# Nanobody substitutions at the surface of a Flavobacteriales helix-turn-helix regulator

The nanobody covered a patch of helices and connecting loops on a helix-turn-helix transcriptional regulator from Flavobacteriales. This surface mixed charged and polar side chains with leucine, valine and alanine. No binder described here was made or assayed, and all structures and binding effects were computed.

Target sequence: MVDKIDFQKALGRRIKDLRETKNVSQAELAALCNFEKSNMNRIESGKTCPSSYTLYKISTALEVKLSEVTSVIS

Starting nanobody: QVQLQESGGGLVQPGGSLRLSCAASGSLSSNNNMGWYRQVPGKERELVATITSLGLTGFADSARGRFTISRGNAKNTVYLQMNNLKPEDTAVYYCWSRIMDTRAPATWGQGTQVTVSS

Predicted complex (target, then binder):
Amino acid sequence: MVDKIDFQKALGRRIKDLRETKNVSQAELAALCNFEKSNMNRIESGKTCPSSYTLYKISTALEVKLSEVTSVIS
Amino acid sequence: QVQLQESGGGLVQPGGSLRLSCAASGSLSSNNNMGWYRQVPGKERELVATITSLGLTGFADSARGRFTISRGNAKNTVYLQMNNLKPEDTAVYYCWSRIMDTRAPATWGQGTQVTVSS
Repeated sequence: MVDKIDFQKALGRRIKDLRETKNVSQAELAALCNFEKSNMNRIESGKTCPSSYTLYKISTALEVKLSEVTSVIS
Repeated sequence: QVQLQESGGGLVQPGGSLRLSCAASGSLSSNNNMGWYRQVPGKERELVATITSLGLTGFADSARGRFTISRGNAKNTVYLQMNNLKPEDTAVYYCWSRIMDTRAPATWGQGTQVTVSS
């Protein structure tokens, strides 16, 4: 079982990696998800655990399946 | 190559409205994101609004609720409707385009001046 903090960091890194692969800036992703940019930075740096709805918005904005966003521990 | 041309800038009183247009020429990828950044002299460009090729829209906090963004049917034109303009909205507004799934840098237009002054 992965600790919550380690899970949040892995999830944040996954989101950042997907965003960069998709050629989307952090400000652009935050705007598309209707987030403040500071909230997007907290998610990507693993300082908060986003809700499932938040992850859905991120997946929609990046045009990936939600399963790709949550594929942090296979 | 994509070339971007902005129009619709100008001088407006506080509380007024402007509509900016951006026309893309050349070949557009079907996965282009487009939008608007603005720049005040001496500051970095900041995001205003973006729209994806699928029509999802996003706004910076400063624009949310006052601005809307739309894309023409052929997806080669982007519009920014700016309402309830404030002096703080005074800037050069740049259209931009970025291809998803690549490492290509954004393409930028030449910019159009928006001035909000009484």

In the starting model, the binder's CDR3 ran along target K22 and N23, its CDR2 covered target L32, and its framework reached target A27, E28 and N34. Numbering is sequential along each chain and follows no antibody convention. All substitutions were in the binder, and each mutant was compared with the parent sequence, meaning the best design up to that point.

## T57I, G58V and F59I

These CDR2 residues only grazed the target, T57 at L32, G58 at A31 and L32, and F59 at A31. The mutant underperformed by a wide margin in silico. It could not be placed reliably on the target, possibly because the branched side chains disturbed the loop.

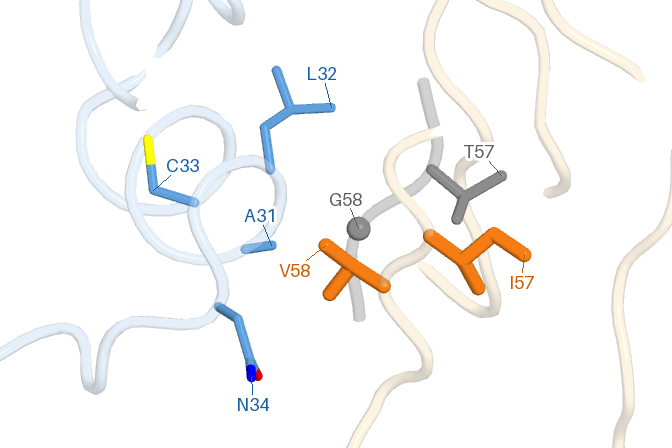
G58V and T57I near target A31, L32, C33 and N34, with old side chains in gray, new ones in orange and target residues in blue. Each close-up shows one of several predicted models, with close polar atoms joined by dashes; the text counts only contacts that most of the models share.

## T57L and M100W

T57 lay at the edge of target L32, while M100 in CDR3 rested against target K22, L62 and E63. Predicted affinity was much lower. L57 remained peripheral, W100 exchanged target K22 for V24, and binder L56 lost target T60. The bulky indole or the altered CDR2 may have shifted the fit.

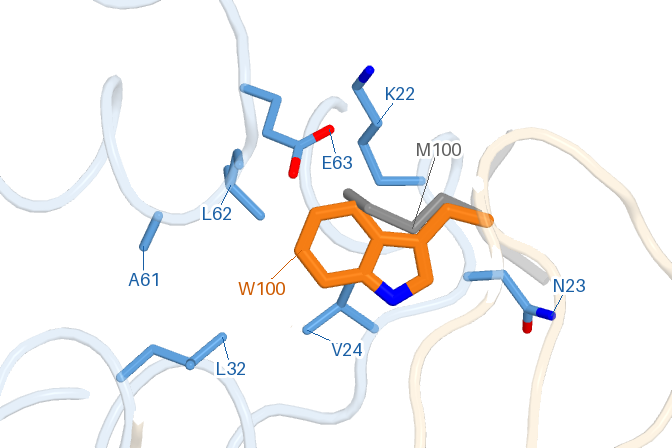
M100W with target K22, V24, L62 and E63.

## G58Y, F59M and D101S

G58 and F59 skimmed target A31, whereas D101 held target K22 through a salt bridge and a backbone-to-backbone hydrogen bond. The calculation strongly disfavored this mutant. No dependable pose emerged, so the contacts could not explain the loss.

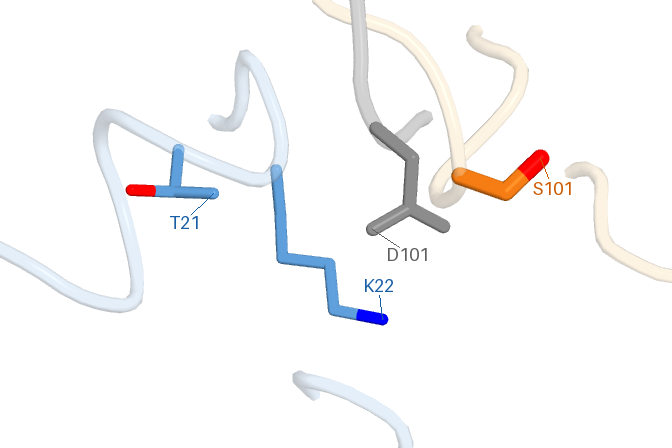
D101S beside target T21 and K22.

## L56I, M100R and T102G

L56 lay against target L32, T60 and A61, M100 against target K22, L62 and E63, and T102 hydrogen-bonded to target N23. Predicted affinity decreased sharply. I56 retained only T60, and G102 lost the hydrogen bond. R100 formed a salt bridge with E63 but approached the like-charged K22, with which binder D101 lost its backbone bond. Both loops appeared to have loosened.

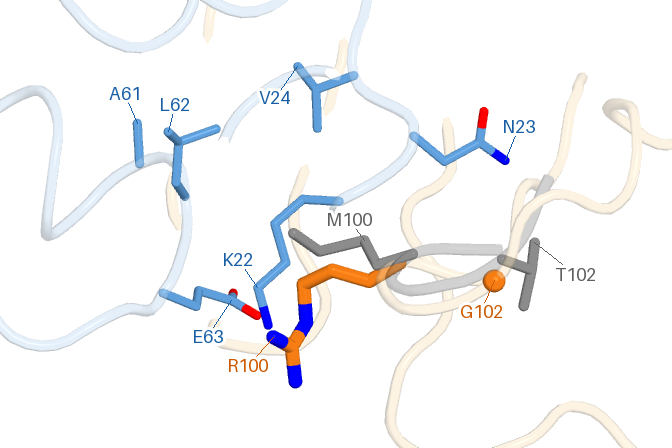
M100R and T102G with target K22, N23, L62 and E63.

## L54R, G58L and T102L

L54 leaned on target E63, G58 brushed target A31 and L32, and T102 bonded to target N23. This mutant greatly underperformed the parent sequence in silico. Its pose was too uncertain to interpret, although it shared the loss of G58 with the other unplaced mutants.

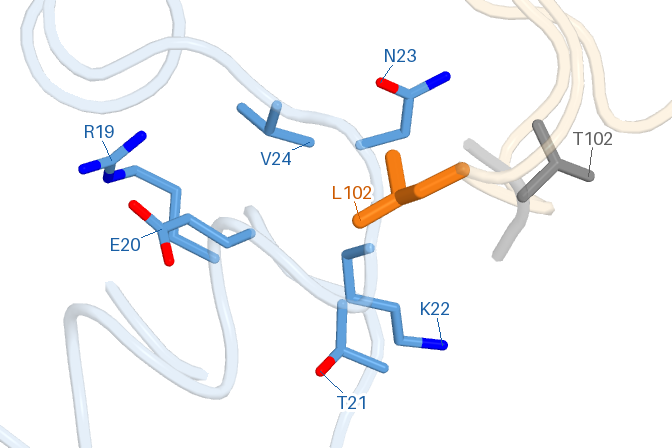
T102L, laid onto the parent's pose, near target T21, K22 and N23.

## T52F and S53N

T52 sat against target L32, and S53 made marginal contact with target E63. The pair was heavily disfavored by the calculation. F52 reached target V24 as well as L32, and N53 had no stable partner. Binder Y37, L56 and M100 lost contacts with target E28, T60 and L62, respectively, suggesting that the ring wedged the surfaces apart.

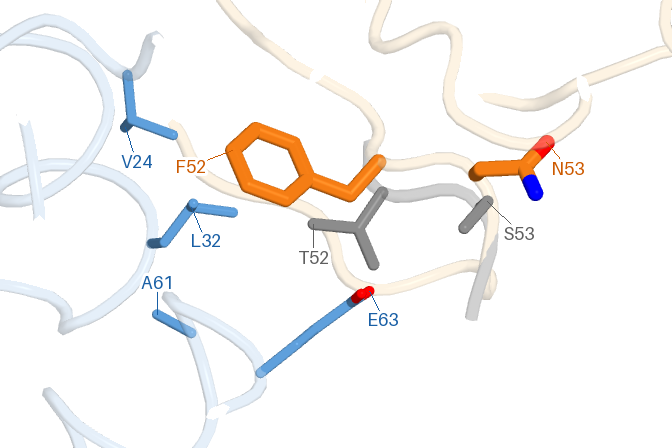
T52F and S53N with target V24, L32, A61 and E63.

## L54V and W96M

L54 and W96 rested against target E63 and E28, respectively. Predicted affinity increased, and this mutant became the parent sequence. V54 and M96 hardly reached those glutamates, binder L56 lost target T60, and binder R98 lost its bond to the target N23 backbone. These contacts did not explain the gain, although moving hydrophobic bulk away from carboxylates may have eased their solvation.

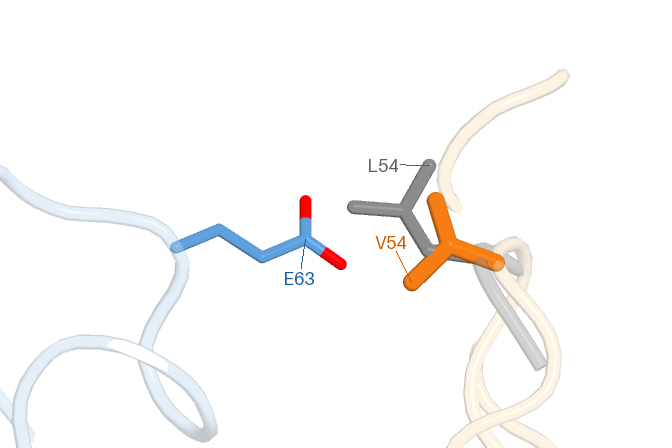
L54V beside target E63.

## F59Y, D101Y and R103S

F59 and R103 lightly touched target A31 and N23, respectively, while D101 paired with target K22. Predicted affinity was lower than for the new parent sequence. Y59 and S103 stayed marginal. Y101 kept the backbone bond and hydrogen-bonded to target K22 and E63, and binder T102 gained a backbone bond to N23. These additions may not have offset the missing salt bridge.

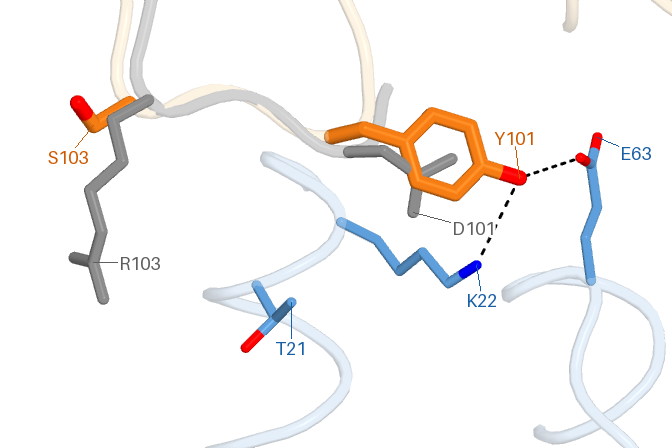
D101Y and R103S near target T21, K22 and E63.

## M100R and D101P

In this parent, M100 contacted target K22 and E63, and D101 bonded to K22 through both backbone and side chain. The mutant underperformed in silico. R100 made a salt bridge with E63 and hydrogen bonds to the target backbone at K22, A61 and L62. P101, lacking both an amide hydrogen and a charge, merely rested against K22, which plausibly contributed to the decline.

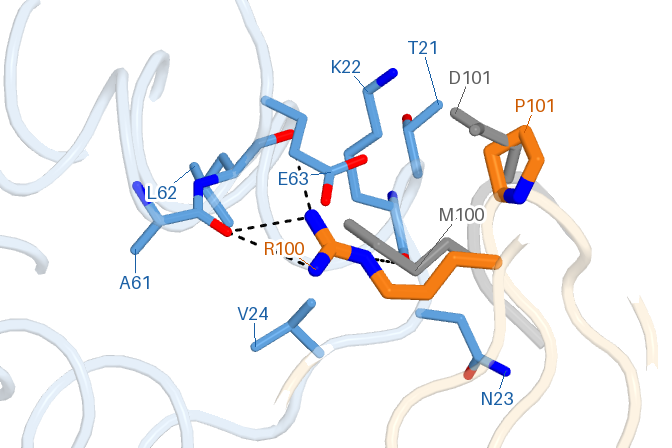
M100R and D101P with target K22, A61, L62 and E63.

## D101S and R103Q

D101 supplied the salt bridge to target K22, and R103 grazed target N23. Predicted affinity was essentially unchanged, so the parent sequence was retained. S101 preserved the backbone bond and added a hydrogen bond to K22, while Q103 remained peripheral. A small polar residue could apparently replace the charge in this context.

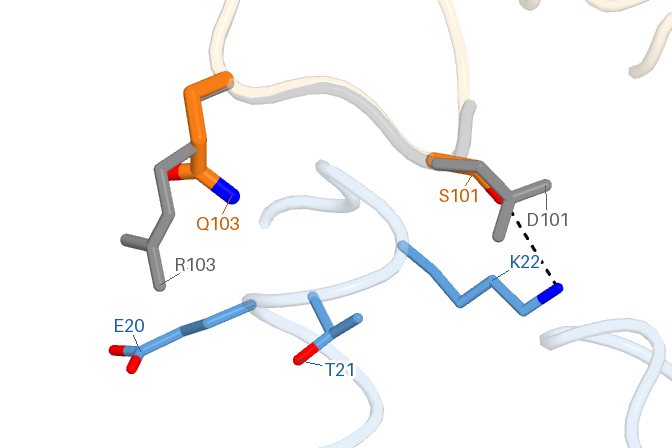
D101S and R103Q near target E20, T21 and K22.

## M100R, D101P and T102S

M100 and D101 both contacted target K22, and T102 now only skirted target E20, T21 and N23. The calculation neither favored nor disfavored the mutant, and it was not carried forward. R100 bonded to the target backbone at A61 and L62. S102 made backbone bonds with target T21 and N23, and binder R103 gained a salt bridge with target E20. Since only T102S distinguished this mutant from M100R/D101P, the serine appeared to compensate by re-anchoring the loop.

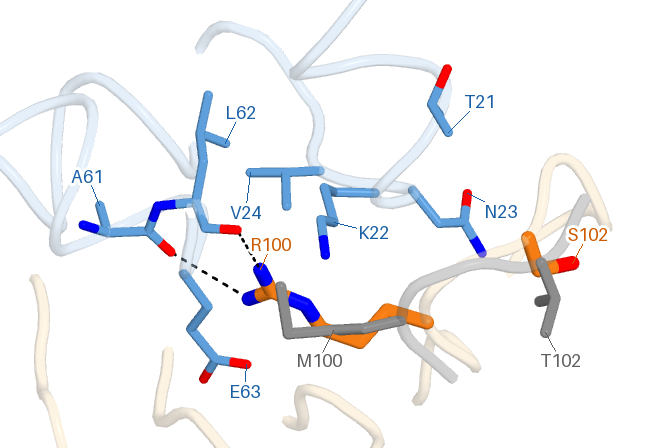
M100R and T102S with target T21, N23, A61 and L62.

## S53A, R98K and R103K

R98 contacted target N23 and formed a salt bridge with target E28, while S53 and R103 were peripheral. The mutant performed comparably in silico, leaving the parent sequence in place. K98 kept both interactions and bonded to the N23 backbone, and A53 and K103 contributed little contact. Either basic residue seemed to suit E28.

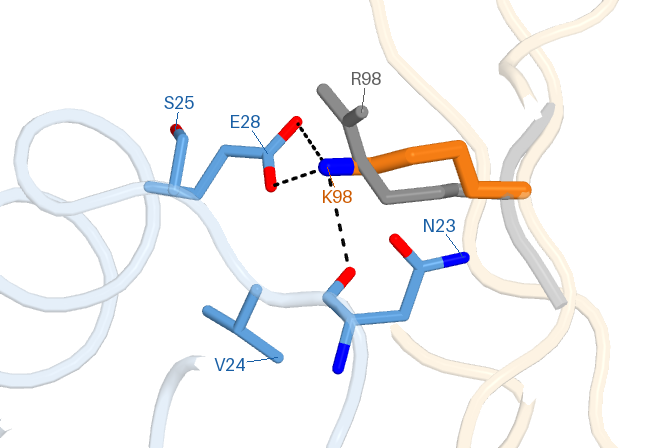
R98K with target N23, V24, S25 and E28.

## L56V, G58D and D101E

L56 covered target L32 and A61, G58 bordered target A31 and L32, and D101 paired with target K22. A large decrease in predicted affinity followed. Once again, a mutant lacking G58 had no reliable pose, although the accompanying substitutions prevented firm attribution.

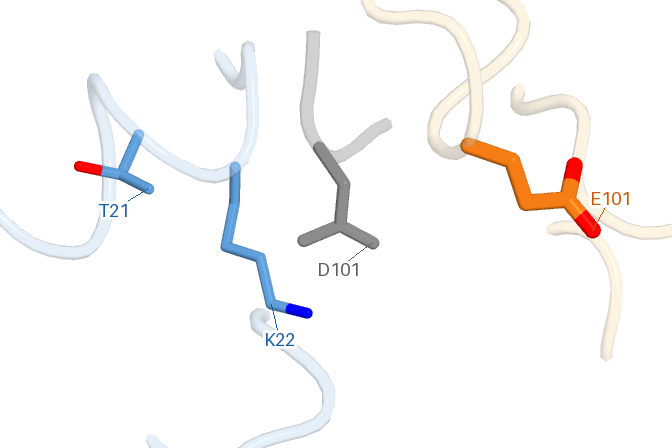
D101E, laid onto the parent's pose, beside target T21 and K22.

## I99V and T102F

I99 hydrogen-bonded to target N23 through its backbone, and T102 lay loosely beside target E20, T21 and N23. Predicted affinity stayed about level, and the parent sequence was kept. V99 and F102 both made backbone bonds to N23, an interaction that probably depended little on their side chains.

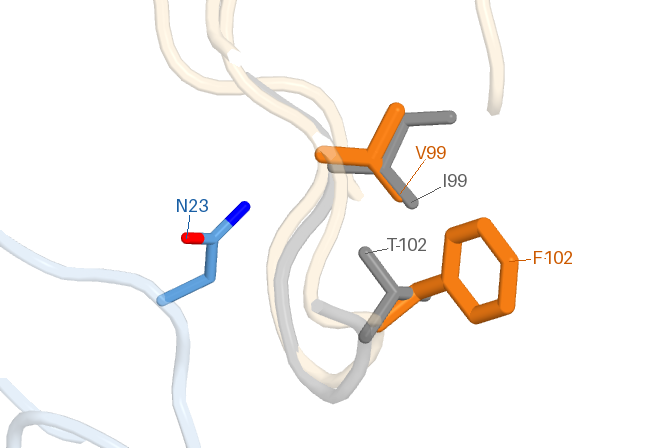
T102F and I99V beside target N23.

## L56I and D101L

L56 contacted target L32 and A61, and D101 anchored target K22. The calculation disfavored the pair. I56 shifted to target T60, while L101 touched K22 without the salt bridge or backbone bond. Either loss could have accounted for the result.

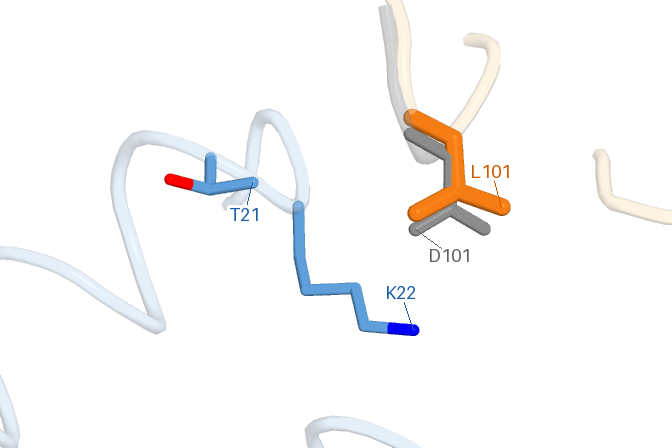
D101L beside target T21 and K22.

## T52H, I99Q and A104T

T52 met target L32, while the backbones of I99 and A104 bonded to target N23. Predicted affinity decreased. Q99 and T104 preserved those bonds, H52 added hydrogen bonds to target E63 and the A61 backbone, and binder S53 also bonded to E63. The contacts offered no clear cause, though a ring at position 52 may again have fitted poorly.

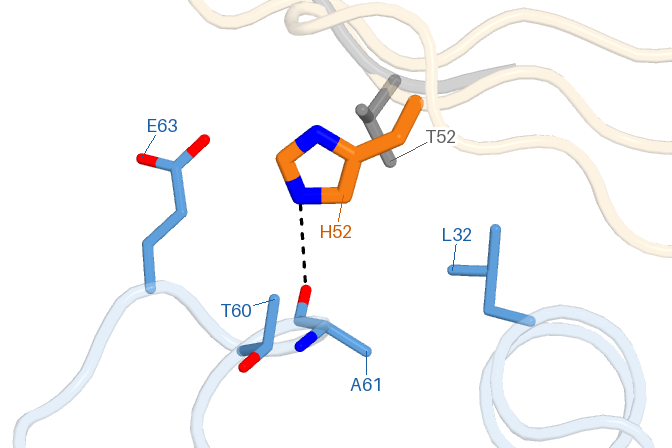
T52H with target L32, T60, A61 and E63.

## T50I, L56R and M100F

T50 touched target L32, L56 covered target L32 and A61, and M100 lay against target K22 and E63. The mutant outperformed the parent sequence in silico and replaced it. I50 spanned target E28 and L32, and F100 contacted target K22, V24, L62 and E63, while R56 only grazed target L32 and T60. Broader nonpolar contact was a plausible reason, but no substitution was tested alone.

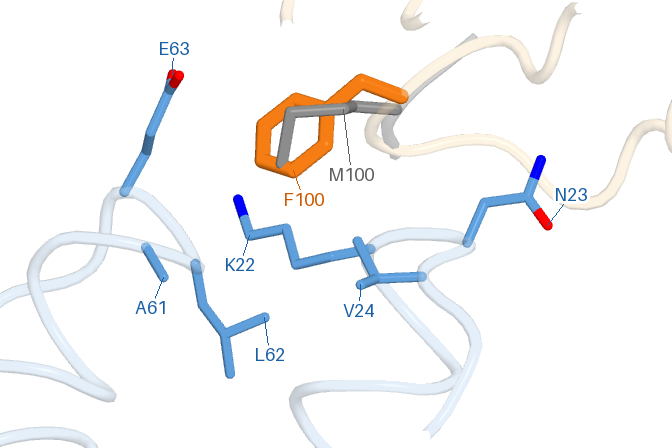
M100F with target K22, V24, L62 and E63.

## T57R and G58S

T57 and G58 made glancing contact with target L32, and G58 also with target A31. Predicted affinity was far lower. R57 found no stable partner, while S58 contacted both residues and bonded to the A31 backbone. Binder R56 gained contacts with L32, but binder T52 and R64 lost their packing against target L32 and N34, respectively. Even a small side chain at position 58 may have displaced the loop.

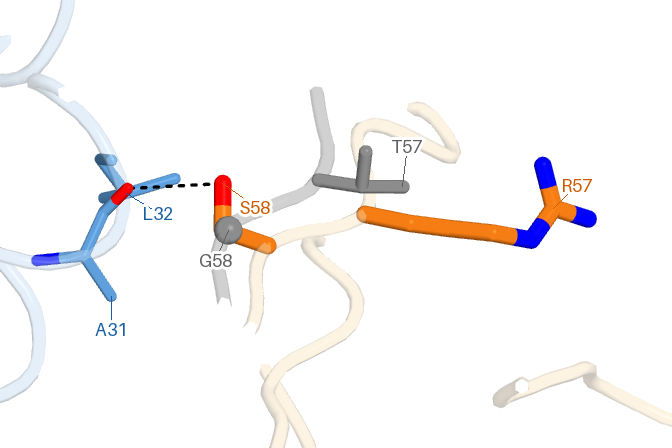
G58S and T57R beside target A31 and L32.

## The resulting design

The best design overall combined L54V and W96M with T50I, L56R and M100F. Its predicted affinity was higher than that of the starting nanobody, and its interface was modelled with confidence.

Final nanobody: QVQLQESGGGLVQPGGSLRLSCAASGSLSSNNNMGWYRQVPGKERELVAIITSVGRTGFADSARGRFTISRGNAKNTVYLQMNNLKPEDTAVYYCMSRIFDTRAPATWGQGTQVTVSS

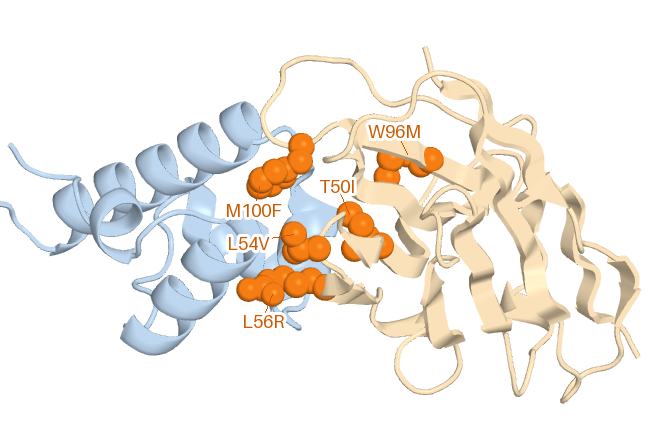
The final complex, with the target in pale blue, the binder in pale orange and side chains that differ from the start as orange spheres.

## What the predictions favor at this surface

The predictions favored nonpolar contact from binder I50 against target L32 and from binder F100 against target V24 and L62, with a compact threonine at binder position 52. Target E28 was served by a hydrogen bond from binder Y37 and a basic residue at position 98. In the framework, L47 covered target A27 and E28, and R64 bonded to target N34.

Target N23 was held by the backbones of binder residues 99 and 104 and by T102, and some side-chain variation was tolerated there. Target K22 was suited by aspartate at binder position 101, or by a serine that preserved the backbone bond.

The calculation disfavored every mutant that replaced binder T57 or G58, placed a ring at position 52, or put tyrosine or leucine at 101, although each carried other substitutions. Large hydrophobic residues at binder positions 54 and 96, facing target glutamates, appeared unnecessary. Extra hydrogen bonds alone did not reliably increase predicted affinity.